Scientist: The target is a bacterial nucleotidyltransferase domain-containing protein, and the binder is a nanobody. Here are the sequences, numbered straight along each chain.

Target: MIGNEKIKIIKKILVGAFSPYLIYIFGSAVKNRDRGESDIDIAILTDRRVDEYELFILSQKLADILKKEVDLIDLNKASTVFKIQIIKTGKLIYNSNNLKKMYFQMRTMKDYAILNEERQEVIDKIKSRGARI

Starting nanobody: QVQLVESGGGLVQAGGSLRLSCAASGSIFSIKTKGWYRQAPGKERELVAAINRSGRTVYADSVKGRFTISRDNAKNTVYLQMNSLKPEDTAVYYCNFRGRDIVGGFLIYADYWGKGTPVTVSS

Structure prediction before any mutation:
């Protein structure tokens, strides 16, 4: 599991750079403190525009400080399946706006439910073709 | 133990082109990101371009449309095609590989840098 000192560094740098209202850590860094060389996976949600160059630069700055490979992800651009994984299994380390967090979670769950309905329609059409007289 | 060797730098007139190459001299367990950085005299080193494992690329605004990063994974090599060169592109160019490696039986954070190749663009 990632230590509290590293979490403080991550929060300070990311808040200063992108003013996120949510920061999650996820993947193996959440579950295994003693791995040492495991990557750190971080997801942010912000109202600011985030371009790929800025995101990459900041990920490399964090990697240098933490001495670990860092993946830094803009949740606004992530797939619905990925967002669900973050909500269910990620560790929320920073939240500055509880209302925006609630809207993010509700919107993601709605989008995921729609995705599952589309898959069910395909499955049902396949079964109706095979169900016969 | 792993060394990155850059080549392809030199002197070129403005408007010209150069192709930089960077190859690893040894085996590396897992590389996630390959990149090109540059440092002009009196300035900080800055990212020019990077490419990740999936092939996604990023570029500094000052080089977009003029520079292209590419790779050959079979050769553990990264390239930077530099077109329409400007005097402002004059710098020492460094390649960087980041990821994970196994050294002495231990999995480590890998952050490998080349020695740099100078590029001078004359007006």

How does the starting design sit?

Colleague: Everything here, poses and binding effects alike, is computed; nothing has been measured. In the model, Leu47, Ala50 and Val58 of the nanobody cover a target helix around Tyr53 and Phe56. Arg98, in the third loop (CDR3), pairs with the target's Asp64, while Tyr109 lies over Lys67, Lys68 and Glu69. Lys32 and Arg100 both pair with Asp39, and Arg56 with Glu52. One oddity is the binder's Asp111, which sits near Asp64, like charge facing like.

Scientist: Take histidine in place of Val58, which touches Glu52 and Phe56, plus valine in place of Tyr109. Good idea or bad idea for binding?

Colleague: Bad idea; predicted binding drops a long way, and the template stays. The model finds no dependable docking, so there are no new contacts to read. Valine lacks tyrosine's broad ring, which may matter over the lysines, but the two mutations aren't separated.

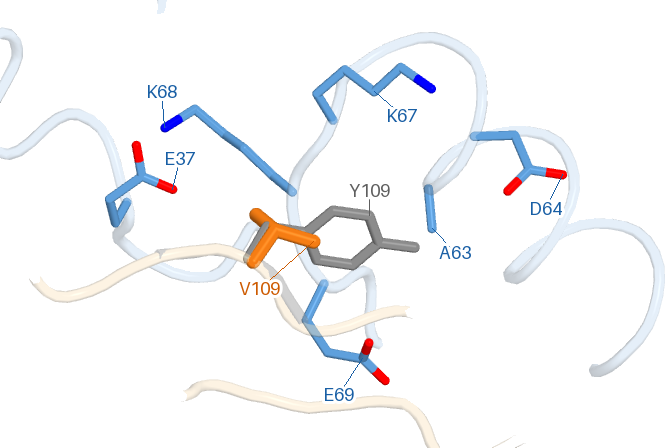
Valine in place of Tyr109 (old side chain gray, new one orange, target blue), laid onto the earlier pose near Glu37, Asp64, Lys67, Lys68 and Glu69. Here and below, any dashes link polar atoms that lie close in one sampled model; some don't hold up in repeat predictions, and the text doesn't count them.

Scientist: Next, tyrosine in place of Lys32 in CDR1, which pairs with Asp39 and leans on Glu69, and asparagine in place of Asp111. Does this mutant gain or lose affinity relative to the template?

Colleague: It gains affinity, by prediction, and both mutations enter the template. Tyr32 makes no lasting contact, and Asn111 only grazes Asp64. Removing the negative charge beside Asp64 is a likely reason, though the mutations came together.

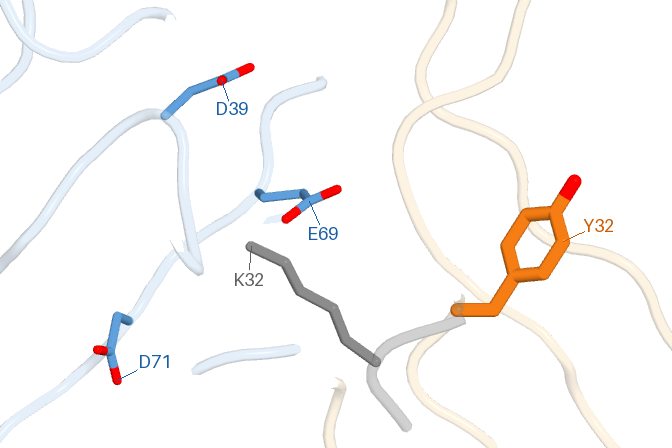
Tyrosine in place of Lys32, with the target's Asp39, Glu69 and Asp71.

Scientist: Now four mutations: asparagine for Ser54, which touches nothing; serine for Arg98, which covers Gln60 and pairs with Asp64; phenylalanine for Tyr109; and leucine for Asn111. How well does this binder bind?

Colleague: Probably less well than the template, which is kept. Phe109 still covers Ala63, Lys67, Lys68 and Glu69, and Leu111 still only grazes Asp64. Ser98 has slight contact with Gln60 and Glu69 and cannot replace arginine's charge, so that loss is a plausible cause, not an isolated one.

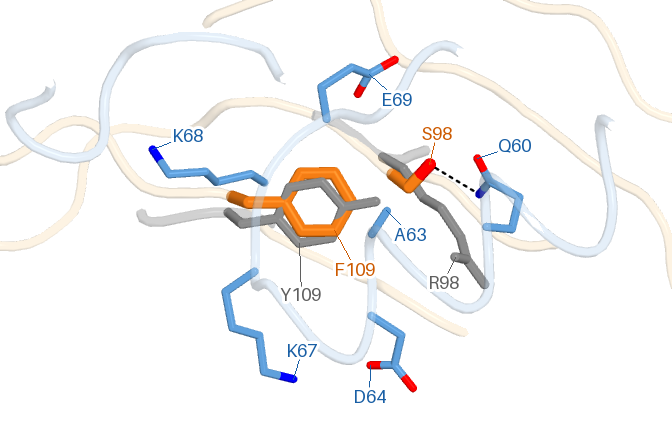
Phenylalanine in place of Tyr109 and serine in place of Arg98, near the target's Gln60, Asp64, Lys67, Lys68 and Glu69.

Scientist: Staying in CDR3: aspartate in place of Gly99, which brushes Glu69, and threonine in place of Arg100, which pairs with Asp39 and lies against Glu69. Good or bad?

Colleague: Bad, and by a large predicted margin; the template stands. The binder no longer docks reliably in the model. Swapping a positive charge for a neutral side chain, and adding a negative one, probably suits this acidic stretch poorly.

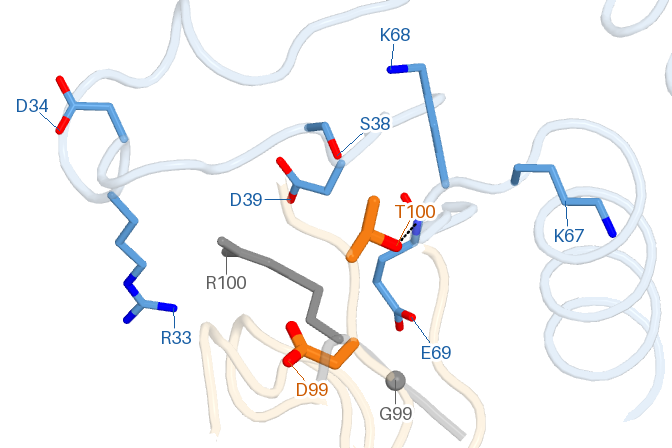
Threonine in place of Arg100 and aspartate in place of Gly99, with the target's Asp39, Lys67, Lys68 and Glu69 among the residues drawn.

Scientist: Then proline for Ser30, serine for Thr33, arginine for Asn52 and aspartate for Ser54. Only Thr33 has a contact, with Phe56. Gain or loss?

Colleague: A predicted gain, and all four mutations are carried forward. The pose shifts. Arg52, in CDR2, now lies on Phe56 and pairs with Asp71, while Ser33 keeps Phe56. Tyr32 gains contact with Glu69, though Tyr109 loses it. The new charge pair may well help, but four mutations share the result.

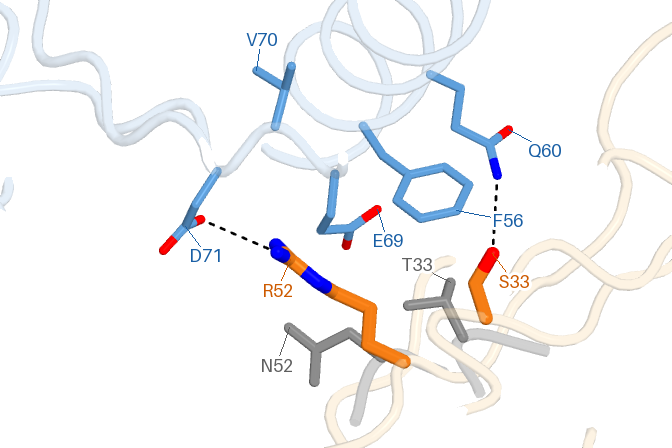
Arginine in place of Asn52 and serine in place of Thr33, near the target's Phe56, Gln60, Glu69 and Asp71.

Scientist: What about leucine for that Arg52, valine for Asp101, which touches nothing, phenylalanine for Tyr109 and threonine for Asn111? Tyr109 and Asn111 each hydrogen-bond to Asp64 in this template. How well does the mutant bind?

Colleague: Probably much less well, so the template is unchanged. The pose is a different one: Leu52 rests on Tyr53 and Phe56, Phe109 moves to Phe26, Asp71 and Ile73, and Thr111 just reaches Asp71. Losing polar and charged partners for the target's acidic residues could have loosened the original arrangement.

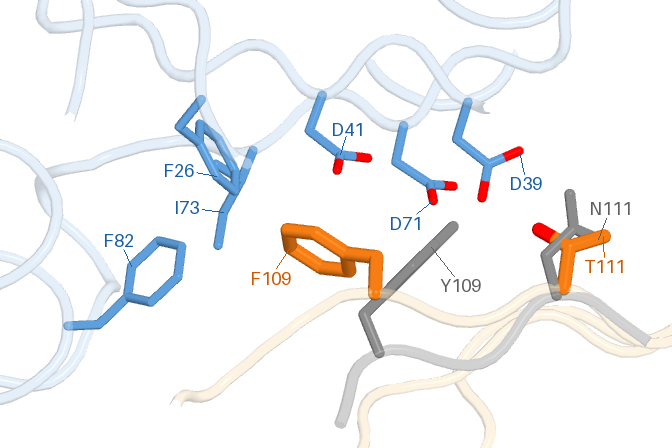
Phenylalanine in place of Tyr109 and threonine in place of Asn111, the old binder laid onto the new pose, with the target's Phe26, Asp71 and Ile73 among the residues drawn.

Scientist: Tyrosine in place of Arg56, which is only near Asp71 now, and phenylalanine in place of Arg100, whose side chain hydrogen-bonds to the backbone of Glu37. Good idea?

Colleague: Bad idea; a large drop in binding is predicted, and neither mutation is kept. No trustworthy pose emerges. Two positive charges disappear from a binder facing many acidic residues, which is a reasonable suspicion for the pair.

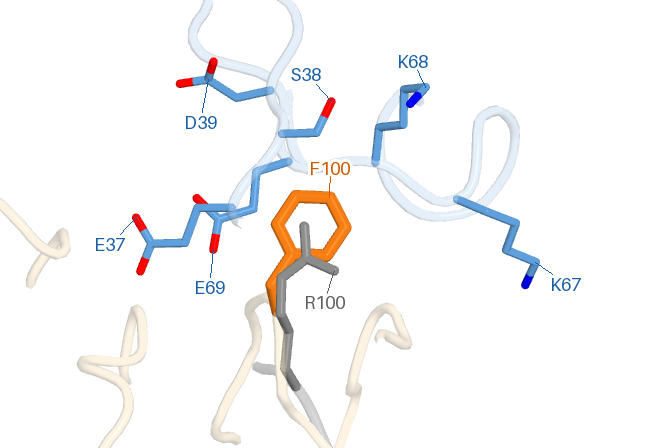
Phenylalanine in place of Arg100, near the target's Glu37, Asp39, Lys67, Lys68 and Glu69.

Scientist: Glycine for Thr57, which has no contact, with glutamate for Tyr109, which covers Ala63, Asp64, Lys67 and Lys68. Does affinity rise or fall?

Colleague: It falls heavily, according to the prediction, and the template remains. The docking is too uncertain to give contacts. Glutamate could attract the lysines, but it would also bring negative charge towards Asp64 and give up the aromatic ring.

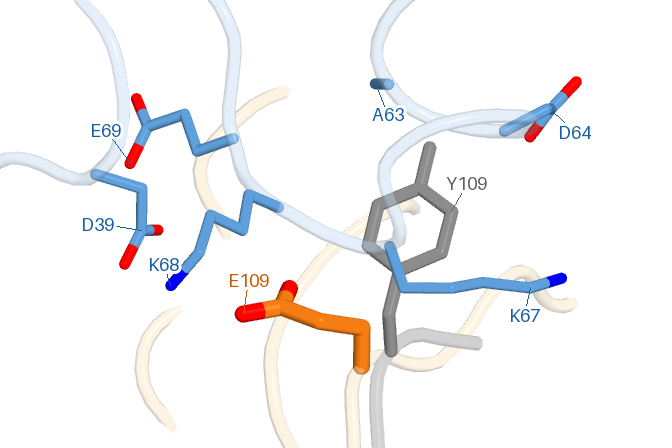
Glutamate in place of Tyr109, near the target's Asp39, Asp64, Lys67, Lys68 and Glu69.

Scientist: Try phenylalanine for Ala50, the small CDR2 residue against Phe56, and histidine for Tyr109. How well does that bind?

Colleague: Probably far worse than the template, which stays put. Again the model cannot place the binder firmly. Phenylalanine is much bulkier than alanine and may crowd the helix, but histidine came with it, so the blame can't be assigned.

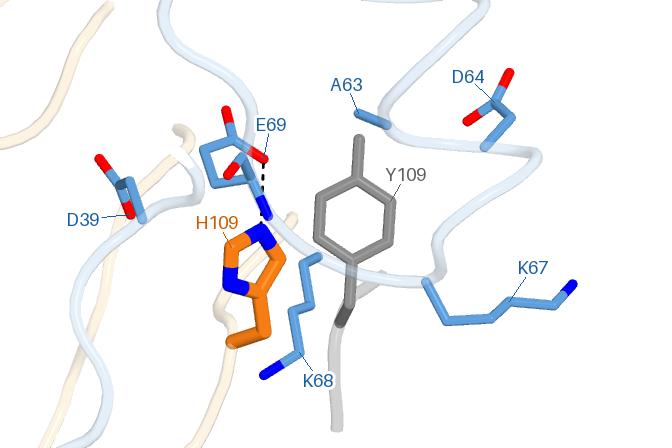
Histidine in place of Tyr109, with the target's Asp39, Ala63, Asp64, Lys67, Lys68 and Glu69.

Scientist: Histidine at 109 again, now with glycine for Arg53, which touches nothing, asparagine for Val58, which covers Tyr53 and Phe56, and proline for Asn111, which hydrogen-bonds to Asp64. Good or bad?

Colleague: Bad; the predicted loss is large and the template holds. No clear pose survives. Asparagine is more polar than valine against an aromatic patch, and proline cannot offer asparagine's side-chain hydrogen bond. Either could contribute.

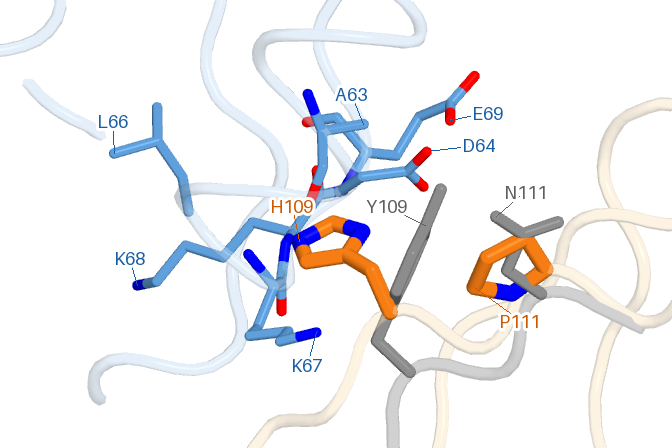
Histidine in place of Tyr109 and proline in place of Asn111, laid onto the earlier pose near the target's Asp64, Lys67, Lys68 and Glu69.

Scientist: Phenylalanine for Tyr32, which touches Glu69, and arginine for Tyr109. Gain or loss?

Colleague: A large predicted loss, with the template unchanged. Yet Arg109 pairs with Asp64 and Glu69 and still covers both lysines. Against that, Phe32 has no lasting contact, and Ser33, Val58 and Asn111 each lose one. Those contacts don't fully explain so big a fall; arginine's charge beside two lysines may be part of it.

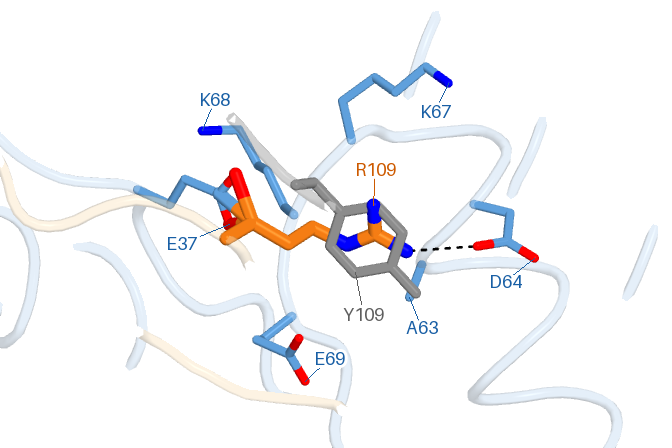
Arginine in place of Tyr109, near the target's Glu37, Asp64, Lys67, Lys68 and Glu69.

Scientist: Asparagine for Tyr32, serine for Arg52, valine for Thr57 and phenylalanine for Tyr109. Arg52 still covers Phe56 and pairs with Asp71. How does this one bind?

Colleague: Probably much less well, so nothing is carried over. The model gives no settled interface. Serine can't supply arginine's charge for Asp71, and phenylalanine lacks the hydroxyl that tyrosine can use for hydrogen bonds. Which matters more is unknown.

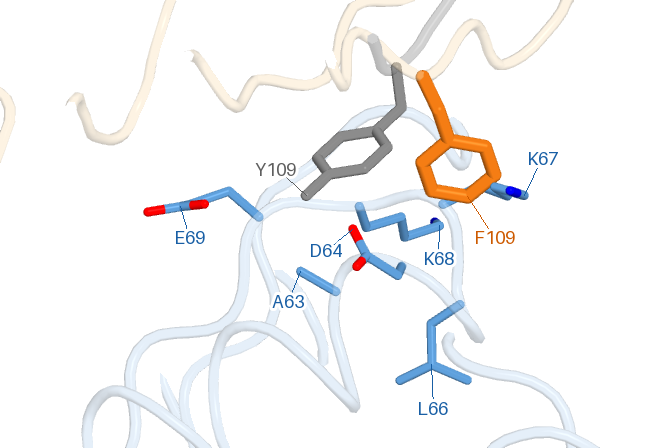
Phenylalanine in place of Tyr109, laid onto the earlier pose near the target's Ala63, Asp64, Lys67, Lys68 and Glu69.

Scientist: Two reversals: serine for Pro30, which touches nothing, and lysine for Tyr32. Good idea or bad?

Colleague: Neither, really. Predicted binding holds steady, and the template is kept as it was. Lys32 pairs with Asp39, Glu69 and Asp71, but Arg52 loses its pairing with Asp71, and Arg98 loses a hydrogen bond to Gln60. The gains and losses may simply cancel.

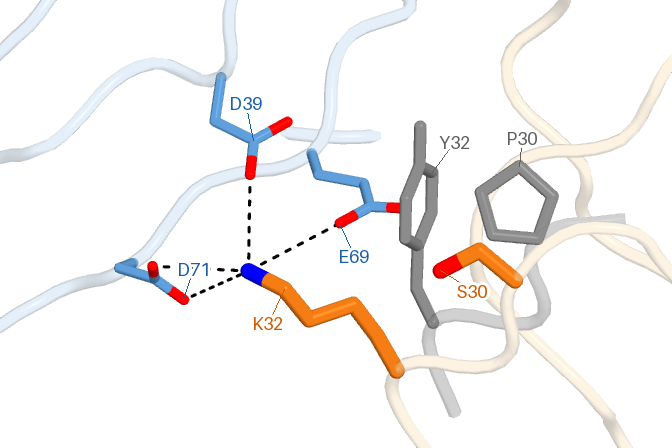
Lysine in place of Tyr32 and serine in place of Pro30, near the target's Asp39, Glu69 and Asp71.

Scientist: Glutamine for Ser33, which sits on Phe56; lysine for Arg56; phenylalanine for Arg98, which pairs with Asp64 and holds Gln60; and tyrosine for Arg100. Gain or loss?

Colleague: Loss, and a large one in the prediction. The template stays. There is no reliable pose to inspect. Aromatic residues at 98 and 100 remove two positive charges, a likely problem beside Asp64 and Glu37, though four mutations are tangled together.

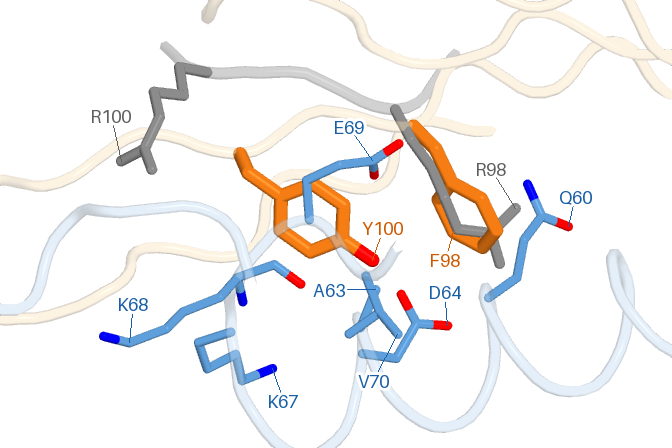
Tyrosine in place of Arg100 and phenylalanine in place of Arg98, laid onto the earlier pose, with the target's Gln60, Asp64, Lys67, Lys68 and Glu69 among the residues drawn.

Scientist: Glutamine for Lys34 in CDR1, which has no contact, and phenylalanine for Tyr59 in CDR2, which just grazes Tyr53. How well does the mutant bind?

Colleague: Probably better than before, and both mutations join the template. Gln34 still touches nothing and Phe59 still grazes Tyr53. Tyr109 regains Glu69 but gives up its hydrogen bond to Asp64. The contacts don't really account for the gain.

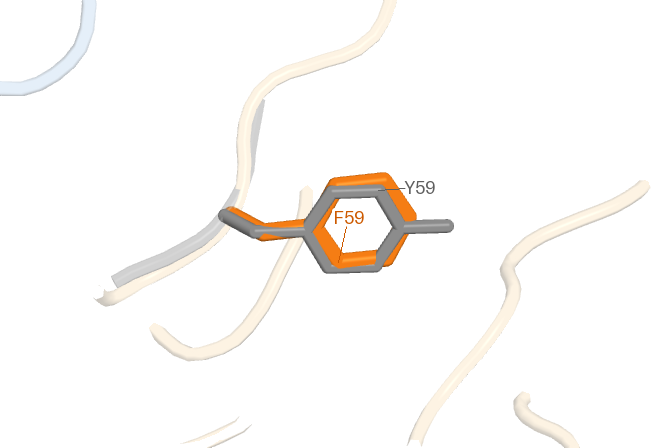
Phenylalanine in place of Tyr59, with no target residue close enough to be drawn.

Scientist: Asparagine for Tyr32, on Glu69, and histidine for Arg100, which is only near Asp39 at this point. Good or bad?

Colleague: Bad; binding is predicted to drop, and the template stays. Asn32 keeps Glu69, and His100 adds a hydrogen bond to the same residue. The contacts look no poorer, so the reason is unclear. Weaker positive charge at 100 is one possibility.

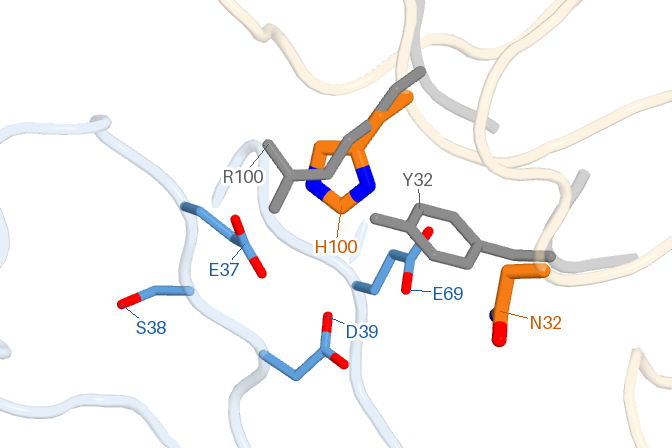
Histidine in place of Arg100 and asparagine in place of Tyr32, near the target's Glu37, Ser38, Asp39 and Glu69.

Scientist: Arginine for Tyr32 and arginine for Asn111, which hydrogen-bonds to Asp64. Does affinity rise or fall?

Colleague: It falls sharply in the prediction; neither arginine is kept. Arg32 pairs with Asp39, and Arg111 with Asp64. But Arg111 also sits close to Lys67, and that repulsion may offset its new partner.

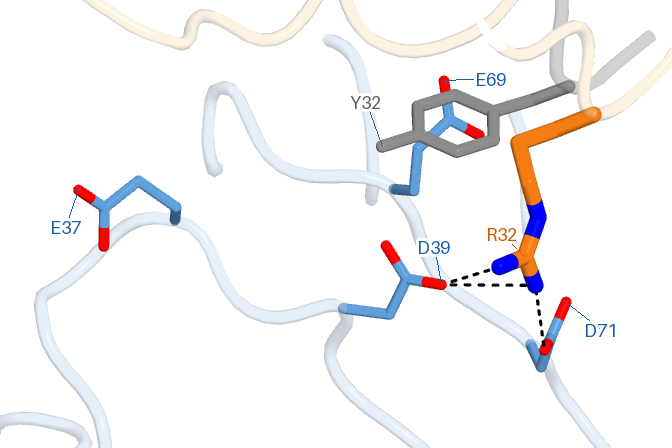
Arginine in place of Tyr32, near the target's Glu37, Asp39, Glu69 and Asp71.

Scientist: Finally, histidine for Tyr32, asparagine for Val58, methionine for Phe59 and alanine for Arg98. Val58 covers Glu52, Tyr53 and Phe56; Arg98 pairs with Asp64 and hydrogen-bonds to Gln60. How well does it bind?

Colleague: Probably far less well than the template. No dependable pose appears. Alanine can't replace Arg98's charge or hydrogen bonds, a likely contributor among four mutations.

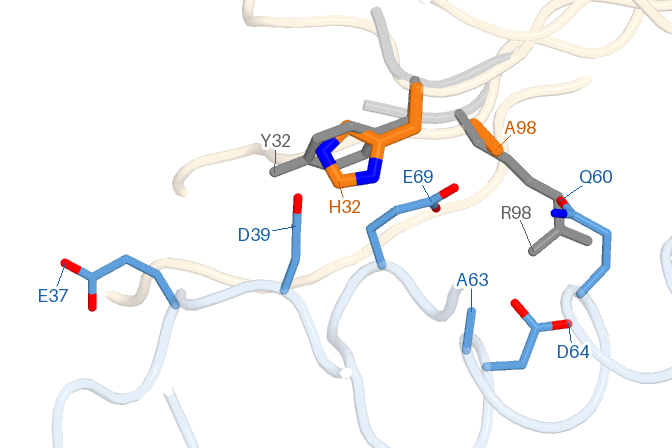
Histidine in place of Tyr32 and alanine in place of Arg98, laid onto the earlier pose, with the target's Asp39, Gln60, Asp64 and Glu69 among the residues drawn.

Scientist: So which design is the overall best?

Colleague: The template from the Lys34 and Tyr59 mutant, predicted to bind far better than the start, with moderate confidence in its interface.

Final nanobody: QVQLVESGGGLVQAGGSLRLSCAASGSIFPIYSQGWYRQAPGKERELVAAIRRDGRTVFADSVKGRFTISRDNAKNTVYLQMNSLKPEDTAVYYCNFRGRDIVGGFLIYANYWGKGTPVTVSS

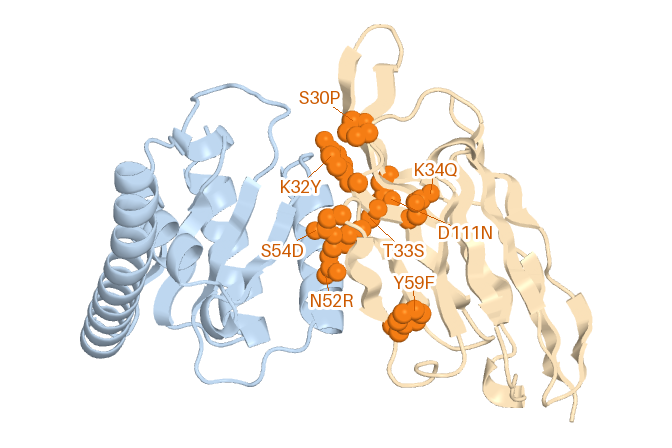
The whole final complex, target pale blue and binder pale orange, with side chains that differ from the start as orange spheres.

Scientist: What does this target want from a binder?

Colleague: The predictions favor small or aliphatic residues against the helix at Tyr53 and Phe56: Leu47, Ala50, Val58 and Ala60, with Ser33 beside them. Leu47 and Ala60 were never varied. Bulk at 50 and polar residues at 58 appear only in losing mutants.

Around the acidic residues, they favor arginine. Arg98 serves Asp64 and Gln60, and every replacement tried there sits in a losing mutant. The same holds for Arg100, though its contacts vary. Arg52 arrived with a gain, and leucine or serine there came with losses; Arg56 ends up paired with Asp71.

Position 109 favors tyrosine over Lys67, Lys68 and Glu69. Valine, phenylalanine, glutamate, histidine and arginine all came with losses, but never alone. At 111, neutral asparagine suits Asp64; avoid aspartate's like charge, and be wary of arginine near Lys67. Position 32 is looser: tyrosine serves well and lysine about equally, so more charge isn't automatically better. Since most mutations were tested in groups, these are leanings, not proofs.